Antibody Fv variants against a bacterial acyl carrier protein

The target was a bacterial acyl carrier protein with the sequence: MTDLEKYTNVFTELFAKSADEVKKLHYQDILEWDSVGHMTLISSLEEAFDIMMETDDIIDFESYEKGIEILKKYGVSFDA

The starting antibody Fv, numbered sequentially along each chain, was: VH: QVQLQESGPGLVKPSQTLSLTCSFSGFSLSNYNLGVGWIRQPSGKGLEWLAYILSNDKKRYNPSLKSRLTISKDTSKNQVSLKITSVTAADTAVYFCARKFLHRLDYWGQGTLVTVSS VL: DIQMTQSTSSLSASVGDRVTITCRASQRITIYLAWYQQKPGKAVKLLIYYTSTLQSGVPSRFSGSGSGTDYTLTISSLQQEDFATYFCQQFSNYTFTFGQGTKLEIK

Co-folded model of the target and the binder:
Amino acid sequence: MTDLEKYTNVFTELFAKSADEVKKLHYQDILEWDSVGHMTLISSLEEAFDIMMETDDIIDFESYEKGIEILKKYGVSFDA
Amino acid sequence: QVQLQESGPGLVKPSQTLSLTCSFSGFSLSNYNLGVGWIRQPSGKGLEWLAYILSNDKKRYNPSLKSRLTISKDTSKNQVSLKITSVTAADTAVYFCARKFLHRLDYWGQGTLVTVSS
Amino acid sequence: DIQMTQSTSSLSASVGDRVTITCRASQRITIYLAWYQQKPGKAVKLLIYYTSTLQSGVPSRFSGSGSGTDYTLTISSLQQEDFATYFCQQFSNYTFTFGQGTKLEIK
């Protein structure tokens, strides 16, 4: 399973949405991605990739696309 | 229903190795969000985290005790084990196992008392 | 390594009181702060996680708040079953660290 597939699966499993749907998501676009859903998403990604994100990066994680940029800082490679 | 239960020797002599087993039901270590941790509490004292193991076999230890601790799992038996080497009276405590769900300990066992005494 | 301090080891209160228990981190932490309840002879119970999120099945009279280094657990109207010891716990740098506990006793 690629890092991109693993990343996307965290979203699809948590939010019960398709891969195409989650790729467009921003924080609070759906009821499930509220403050509790956000911290569940962050902690799920931290466990999946064995990282611990800084507070500023947790706050800045406003979308699926932004999350990819942020996780690169922590050594996650999204190479195919 | 999630349940965890500790088993251990009750009494251990100084310098020996303490072995503990956590048996659990109602979940399996099949999801990366799940793990099992060990926490201890000396009589009348606070809680001290010892170690956890995740479903992907990633292991973390309390740095102050790391040289003496070994955690392992047997996924087929739904068991997690902890060993503590070279025990002293300071290791006398109630030992708990708990389910780690993400970054919290959401279900705990009842605990098992281990006394280190000559 | 982060130390969690509960400066009050014991607190006396009456049924119906509003009770606040505090916990202070030795340095700024993220929101991965939790509160636990311990009664003699019972399994430890998770009450609050992510600083303010109520665990399923926990009464709404329990609430959590805080940021940076200072965190609180509040019981809005104390019930008989709430007399227990309360521990804060943080998760950072892949480790769990607990406060020393605050015992809540009947006045």

Every structure and effect on binding described here was predicted by computation rather than measured.

The first candidate carried light Y50M and was predicted to weaken binding greatly relative to the starting design. The tyrosine had rested against target M39 and T40 and formed a hydrogen bond with target S43. Methionine has neither a ring nor a hydroxyl, which may account for the loss, although the model could not place this candidate reliably on the target.

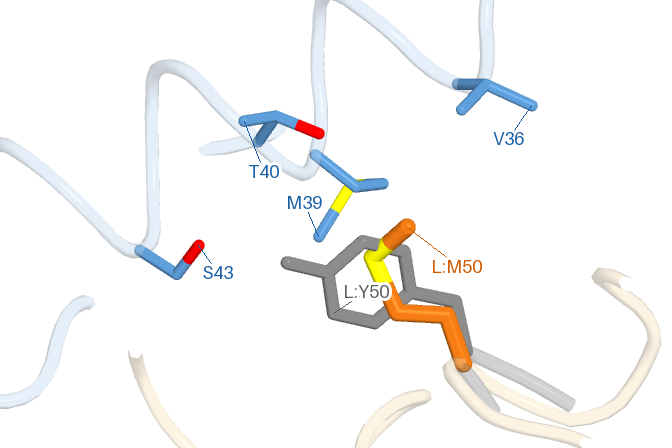
Light Y50M is shown beside target V36, M39, T40 and S43, with the old side chain in gray, the new one in orange and target residues in blue. These views use one predicted model apiece and draw its polar contacts as dashes; some don't hold up in repeat predictions, and the text doesn't count them.

Light Y32W was expected to reduce affinity sharply. The original ring lay among target M39, S43, E46 and M52, with a hydrogen bond to E46. No dependable structure emerged for the variant. Tryptophan is aromatic but bulkier and without a hydroxyl, so aromatic character alone appeared insufficient at this position.

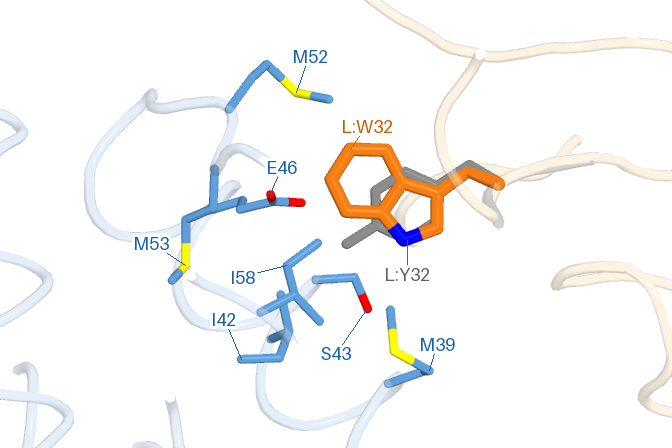
Light Y32W is overlaid on the earlier design's pose, near target M39, S43, E46 and M52.

With heavy Y32H and heavy K100R together, the antibody was less likely to bind, by the model. Heavy Y32 had packed against target A48, whereas the histidine only grazed target E13 and E47. Arginine at heavy 100 kept the lysine's salt bridge to target E47. Lost packing was a possible cause, but the pairing did not separate the effects of the two replacements.

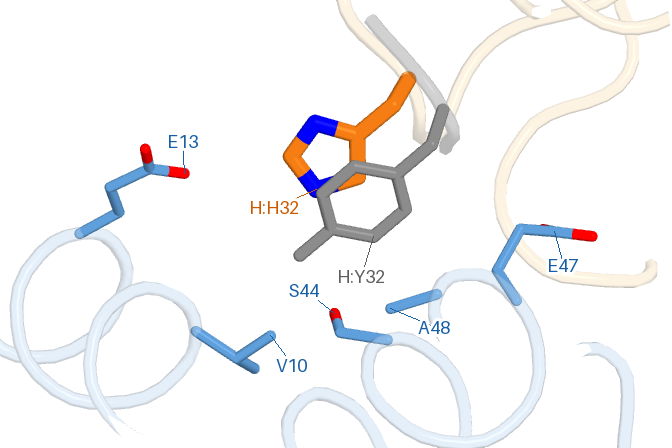
Heavy Y32H is shown with target E13, S44, E47 and A48.

Heavy K100N brought a large predicted weakening of binding. The lysine, in CDR-H3, had paired with the carboxylate of target E47. Asparagine is shorter and uncharged and cannot make that salt bridge, a plausible reason for the loss, though the variant's binding geometry remained uncertain.

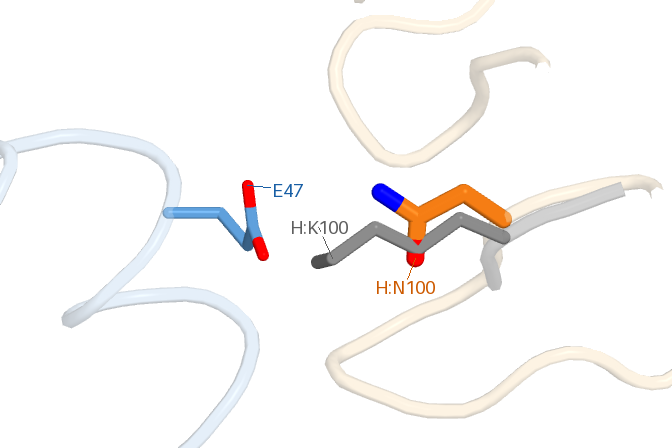
Heavy K100N is shown with target E47.

The candidate bearing light T30H was far less likely to bind, by the model. This CDR-L1 threonine had made only marginal contact with target M53 and T55, and the histidine variant could not be positioned with confidence. Those contacts did not explain so large an effect. The starting design remained the best design so far.

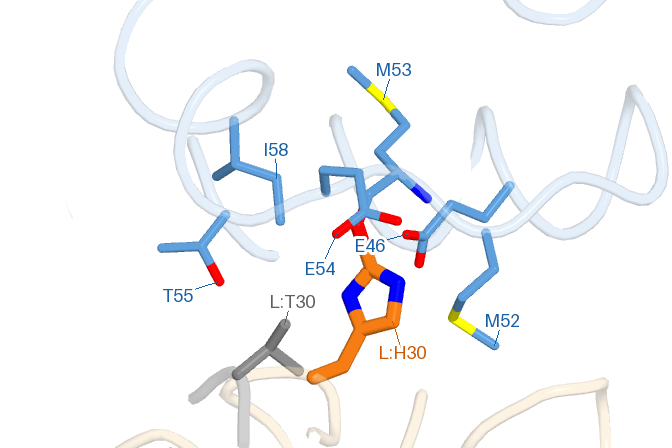
Light T30H is shown near target M52, M53, E54 and T55.

Heavy H103Y was predicted to strengthen binding and became the best design so far. The CDR-H3 histidine had lain against target S43 and E47 and hydrogen-bonded to target E46. Tyrosine preserved these interactions and extended the packing to target E46 and M52. The larger ring probably filled this site more completely, outweighing a lost contact between heavy L102 and target S44.

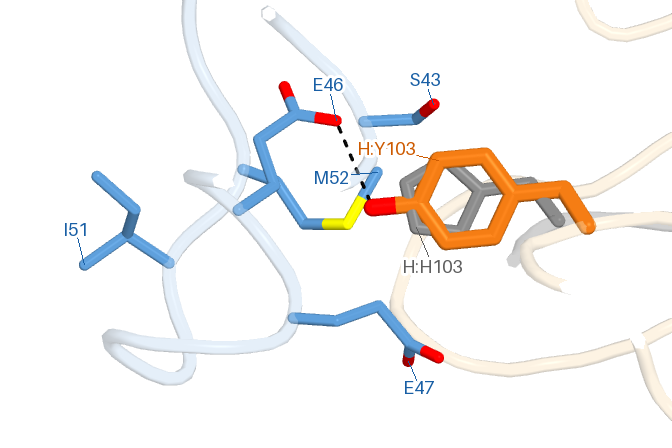
Heavy H103Y is shown with target S43, E46, E47 and M52.

The next candidate combined the reversion heavy Y103H with light Y94R and was expected to enhance affinity further. Histidine resumed its earlier contacts. In CDR-L3, the arginine retained the tyrosine's hydrogen bond to the backbone of target D50 and its packing against target D50 and M52, gave up target I51, and added a salt bridge to D50. Elsewhere, light Y50 gained a hydrogen bond to the backbone of target M39, while heavy N33 lost one to target S44.

This candidate was carried forward. Because it differed from the starting design only by light Y94R, its predicted advantage over that design belonged to the arginine, plausibly through charge pairing with target D50.

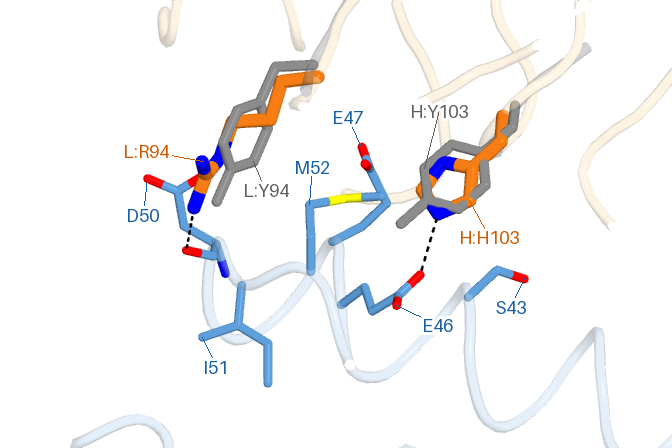
Heavy Y103H and light Y94R are shown with target E46, E47, D50 and M52.

On its own, heavy K100R was predicted to weaken binding substantially and was not retained. The salt bridge to target E47 persisted, but the surrounding interface shifted. Heavy N33 gained a hydrogen bond to target S44 and heavy L102 met target T40, while light Y32, Y50 and T53 lost their packing against target S43, T40 and V36, respectively. Positive charge was evidently not enough, and the larger arginine may have disturbed the seating of the light chain.

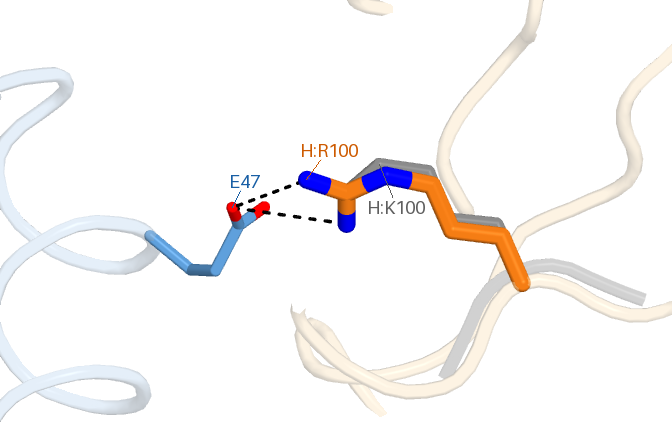
Heavy K100R is shown with target E47.

Heavy L54R made the antibody more likely to bind, by the model, and joined light R94 in the best design so far. The CDR-H2 leucine had scarcely reached target E47. Arginine packed against that glutamate, formed a salt bridge with its side chain and hydrogen-bonded to its backbone. A long, positively charged residue thus seemed to put a nearly idle position to use against an acidic surface.

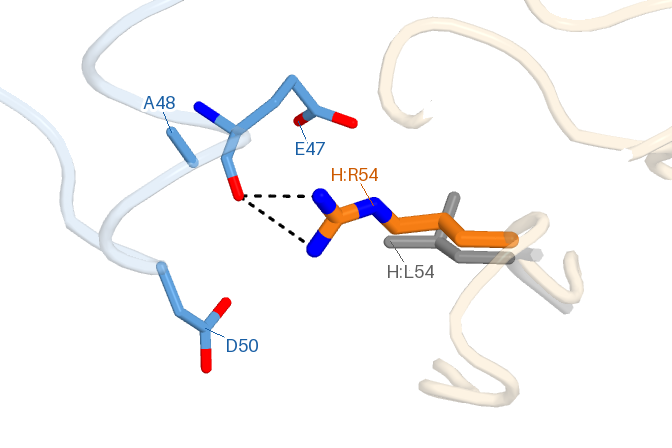
Heavy L54R is shown with target E47, A48 and D50.

A steep reduction in affinity was expected from heavy Y32L combined with light Y50K. Heavy Y32 had covered target S44, E47 and A48. Light Y50 had packed against target M39 and T40, with hydrogen bonds to target S43 and the M39 backbone. The model gave no trustworthy arrangement once both rings were gone. The result agreed with that for light Y50M, but either replacement could have contributed.

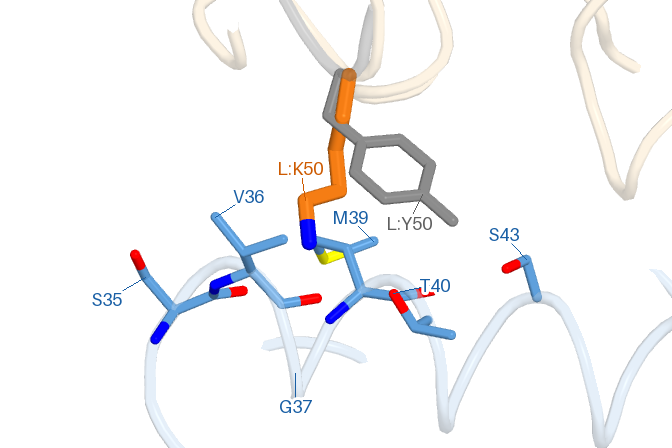
Light Y50K is overlaid on the earlier design's pose, near target V36, M39, T40 and S43.

Heavy Y32R and light F91Y together were predicted to weaken binding markedly. The arginine exchanged the tyrosine's packing against target S44, E47 and A48 for a salt bridge to target E13. Light Y91 only brushed target M52, which the phenylalanine had engaged closely. Heavy H103 gained contact with target M52, and light Y32 and Y50 found new hydrogen bonds, but light I31 and Y32 came away from target M39, and light Y32 also from target S43. The added polar interactions apparently did not repay the lost packing.

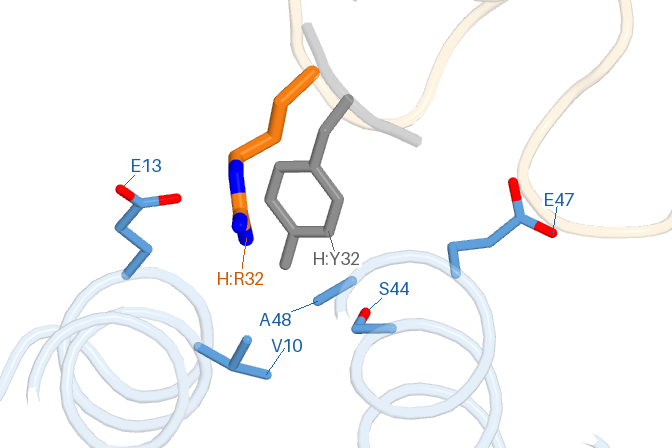
Heavy Y32R is shown with target E13, S44, E47 and A48.

Pairing heavy N33S with light Y32R left the antibody much less likely to bind, by the model. The serine made no stable target contact, forfeiting the asparagine's hydrogen bond to target S44. Light R32 formed a salt bridge to target E46 and still touched target M52, but lacked the tyrosine's packing against target M39 and S43. Heavy H103 also switched its hydrogen bond from target E46 to E47. Although the cause was not isolated, the result suggested that a neighbouring acid did not guarantee a good site for arginine.

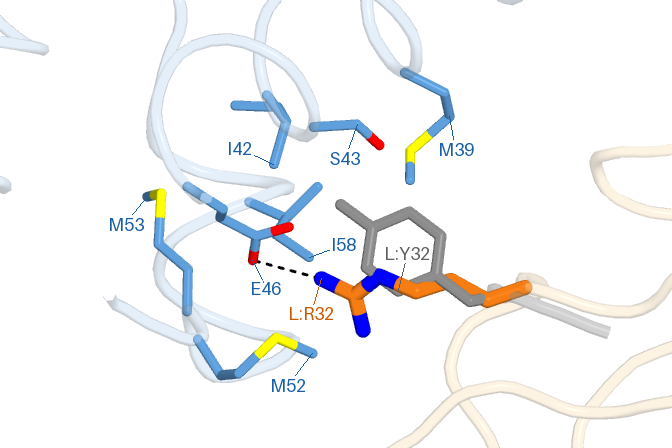
Light Y32R is shown with target M39, S43, E46 and M52.

A candidate with heavy Y32F, heavy N33K and light R94Y was expected to leave affinity about the same and was not adopted. Phenylalanine reproduced the packing of heavy Y32, while heavy K33 only skimmed target S44, where asparagine had made a hydrogen bond. Light Y94 gave up the salt bridge to target D50 but hydrogen-bonded to the backbones of target D50 and M52 and packed against target I51 and M52. Heavy K58 and R60 also lost their salt bridges to D50. Gains and losses may have roughly cancelled.

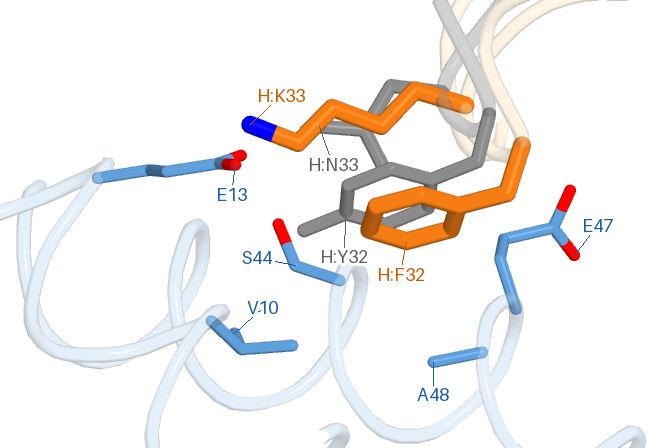
Heavy Y32F and heavy N33K are shown with target S44, E47 and A48.

Heavy Y32F alone left predicted binding essentially unchanged. Phenylalanine maintained the contacts with target S44, E47 and A48 and also reached target V10. The ring, rather than its hydroxyl, therefore appeared to do the work at this CDR-H1 position. The best design so far kept its tyrosine.

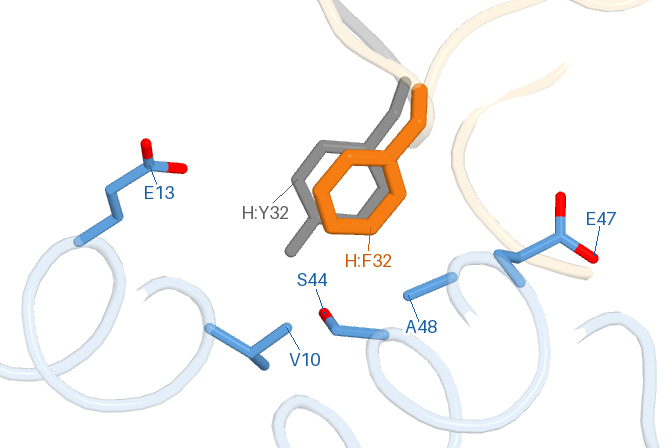
Heavy Y32F is shown with target V10, S44, E47 and A48.

The combination of heavy N33K, light I31F and light R94Y was predicted to strengthen binding, and all three replacements were carried forward. Light I31 had contacted only target M39, whereas phenylalanine spread across target M39, T55, I58 and I59, a largely hydrophobic patch. Light Y94 again traded the salt bridge to target D50 for packing against target I51 and a hydrogen bond to the backbone of target M52. Heavy K33 lost the hydrogen bond to target S44 and made only glancing contacts.

Since heavy N33K and light R94Y had made little net difference alongside the neutral heavy Y32F, light I31F was the likeliest source of the gain, although it was not examined alone.

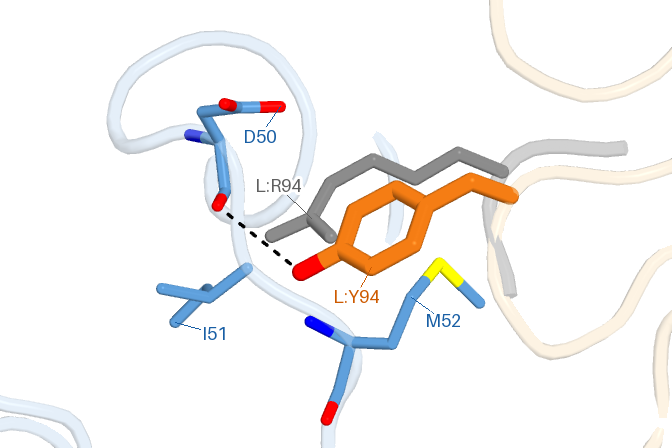
Light R94Y is shown with target D50, I51 and M52.

Heavy K100R, light F91Y and light Y94R, introduced together, were expected to reduce affinity greatly. Heavy R100 kept the salt bridge to target E47, and light R94 restored one to target D50 at the cost of the target I51 contact and the M52 backbone hydrogen bond. Light Y91 again hardly touched target M52. Light Y32 lost its packing against target M39 and S43, as did light Y50 against target T40. This loosening resembled that seen with heavy K100R alone, though the other replacements may have added to it.

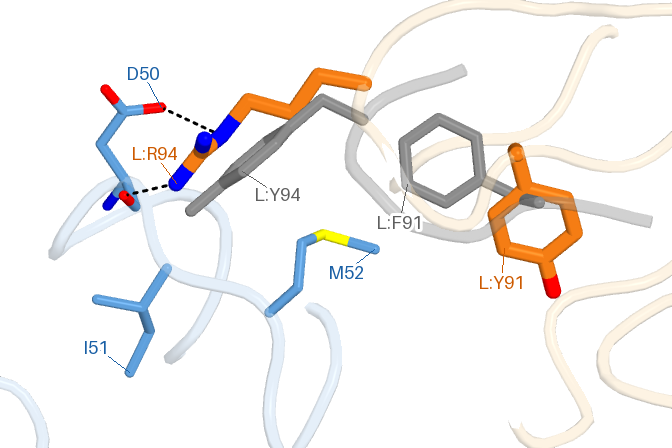
Light Y94R and light F91Y are shown with target D50, I51 and M52.

With heavy K58Y, light F31W and light Y94V, binding was far less likely, by the model, and the candidate was set aside. Its placement on the target was too uncertain to assign new contacts. Tyrosine could not supply the salt bridge from heavy K58 to target D50, tryptophan may have been too large for the patch occupied by light F31, and valine offered less reach than light Y94 along target D50, I51 and M52. Any of these could have been responsible.

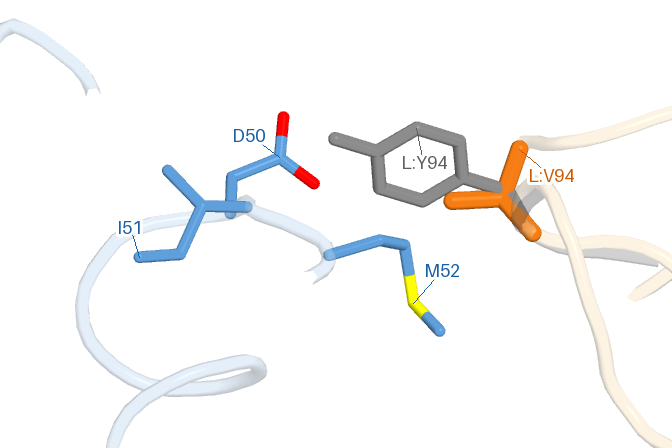
Light Y94V is overlaid on the earlier design's pose, near target D50, I51 and M52.

The best design overall differed from the start by heavy N33K, heavy L54R and light I31F. It was predicted to bind far more strongly than the starting design, with a confidently modelled interface. Its sequence was: VH: QVQLQESGPGLVKPSQTLSLTCSFSGFSLSNYKLGVGWIRQPSGKGLEWLAYIRSNDKKRYNPSLKSRLTISKDTSKNQVSLKITSVTAADTAVYFCARKFLHRLDYWGQGTLVTVSS VL: DIQMTQSTSSLSASVGDRVTITCRASQRITFYLAWYQQKPGKAVKLLIYYTSTLQSGVPSRFSGSGSGTDYTLTISSLQQEDFATYFCQQFSNYTFTFGQGTKLEIK

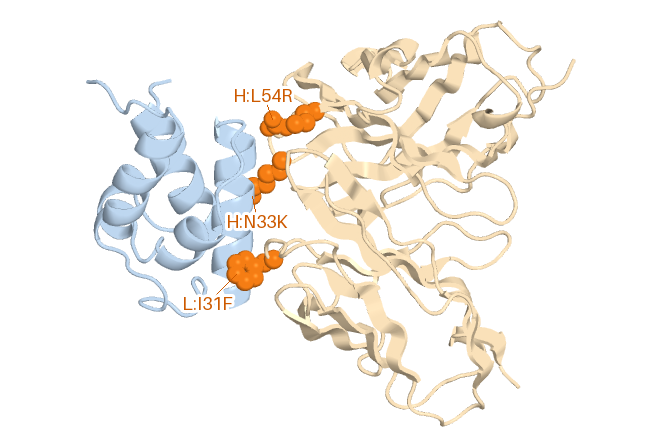
The whole final complex is shown with the target in pale blue, the binder in pale orange and the side chains that differ from the start as orange spheres.

Taken together, the predictions favored positive charge around target E47 and D50 and aromatic packing around target M39, S43 and M52. In the best design, heavy K100 paired with target E47, heavy K58 and R60 paired with target D50, and heavy R54 reached both. Side-chain shape seemed to matter as well as charge, since lysine at heavy 100 was preferred to both arginine and asparagine.

For packing, the model favored tyrosines at light 32 and 50, which combined ring contacts with hydrogen bonds to target E46 and S43, respectively. It also favored designs with phenylalanine at light 31, over target M39, I58 and I59, and at light 91, against target M52. Heavy 32 accepted tyrosine or phenylalanine. Heavy 103 hydrogen-bonded to target E46 as either histidine or tyrosine, with tyrosine preferred in the starting background. Light 94 accommodated tyrosine or arginine, both of which held the backbone of target D50, with arginine preferred in that same background.

The predictions argued against histidine at light 30, against the tested departures from tyrosine at light 32 and 50, and against combinations that gained a salt bridge while surrendering aromatic packing against the target helix bearing M39 and S43.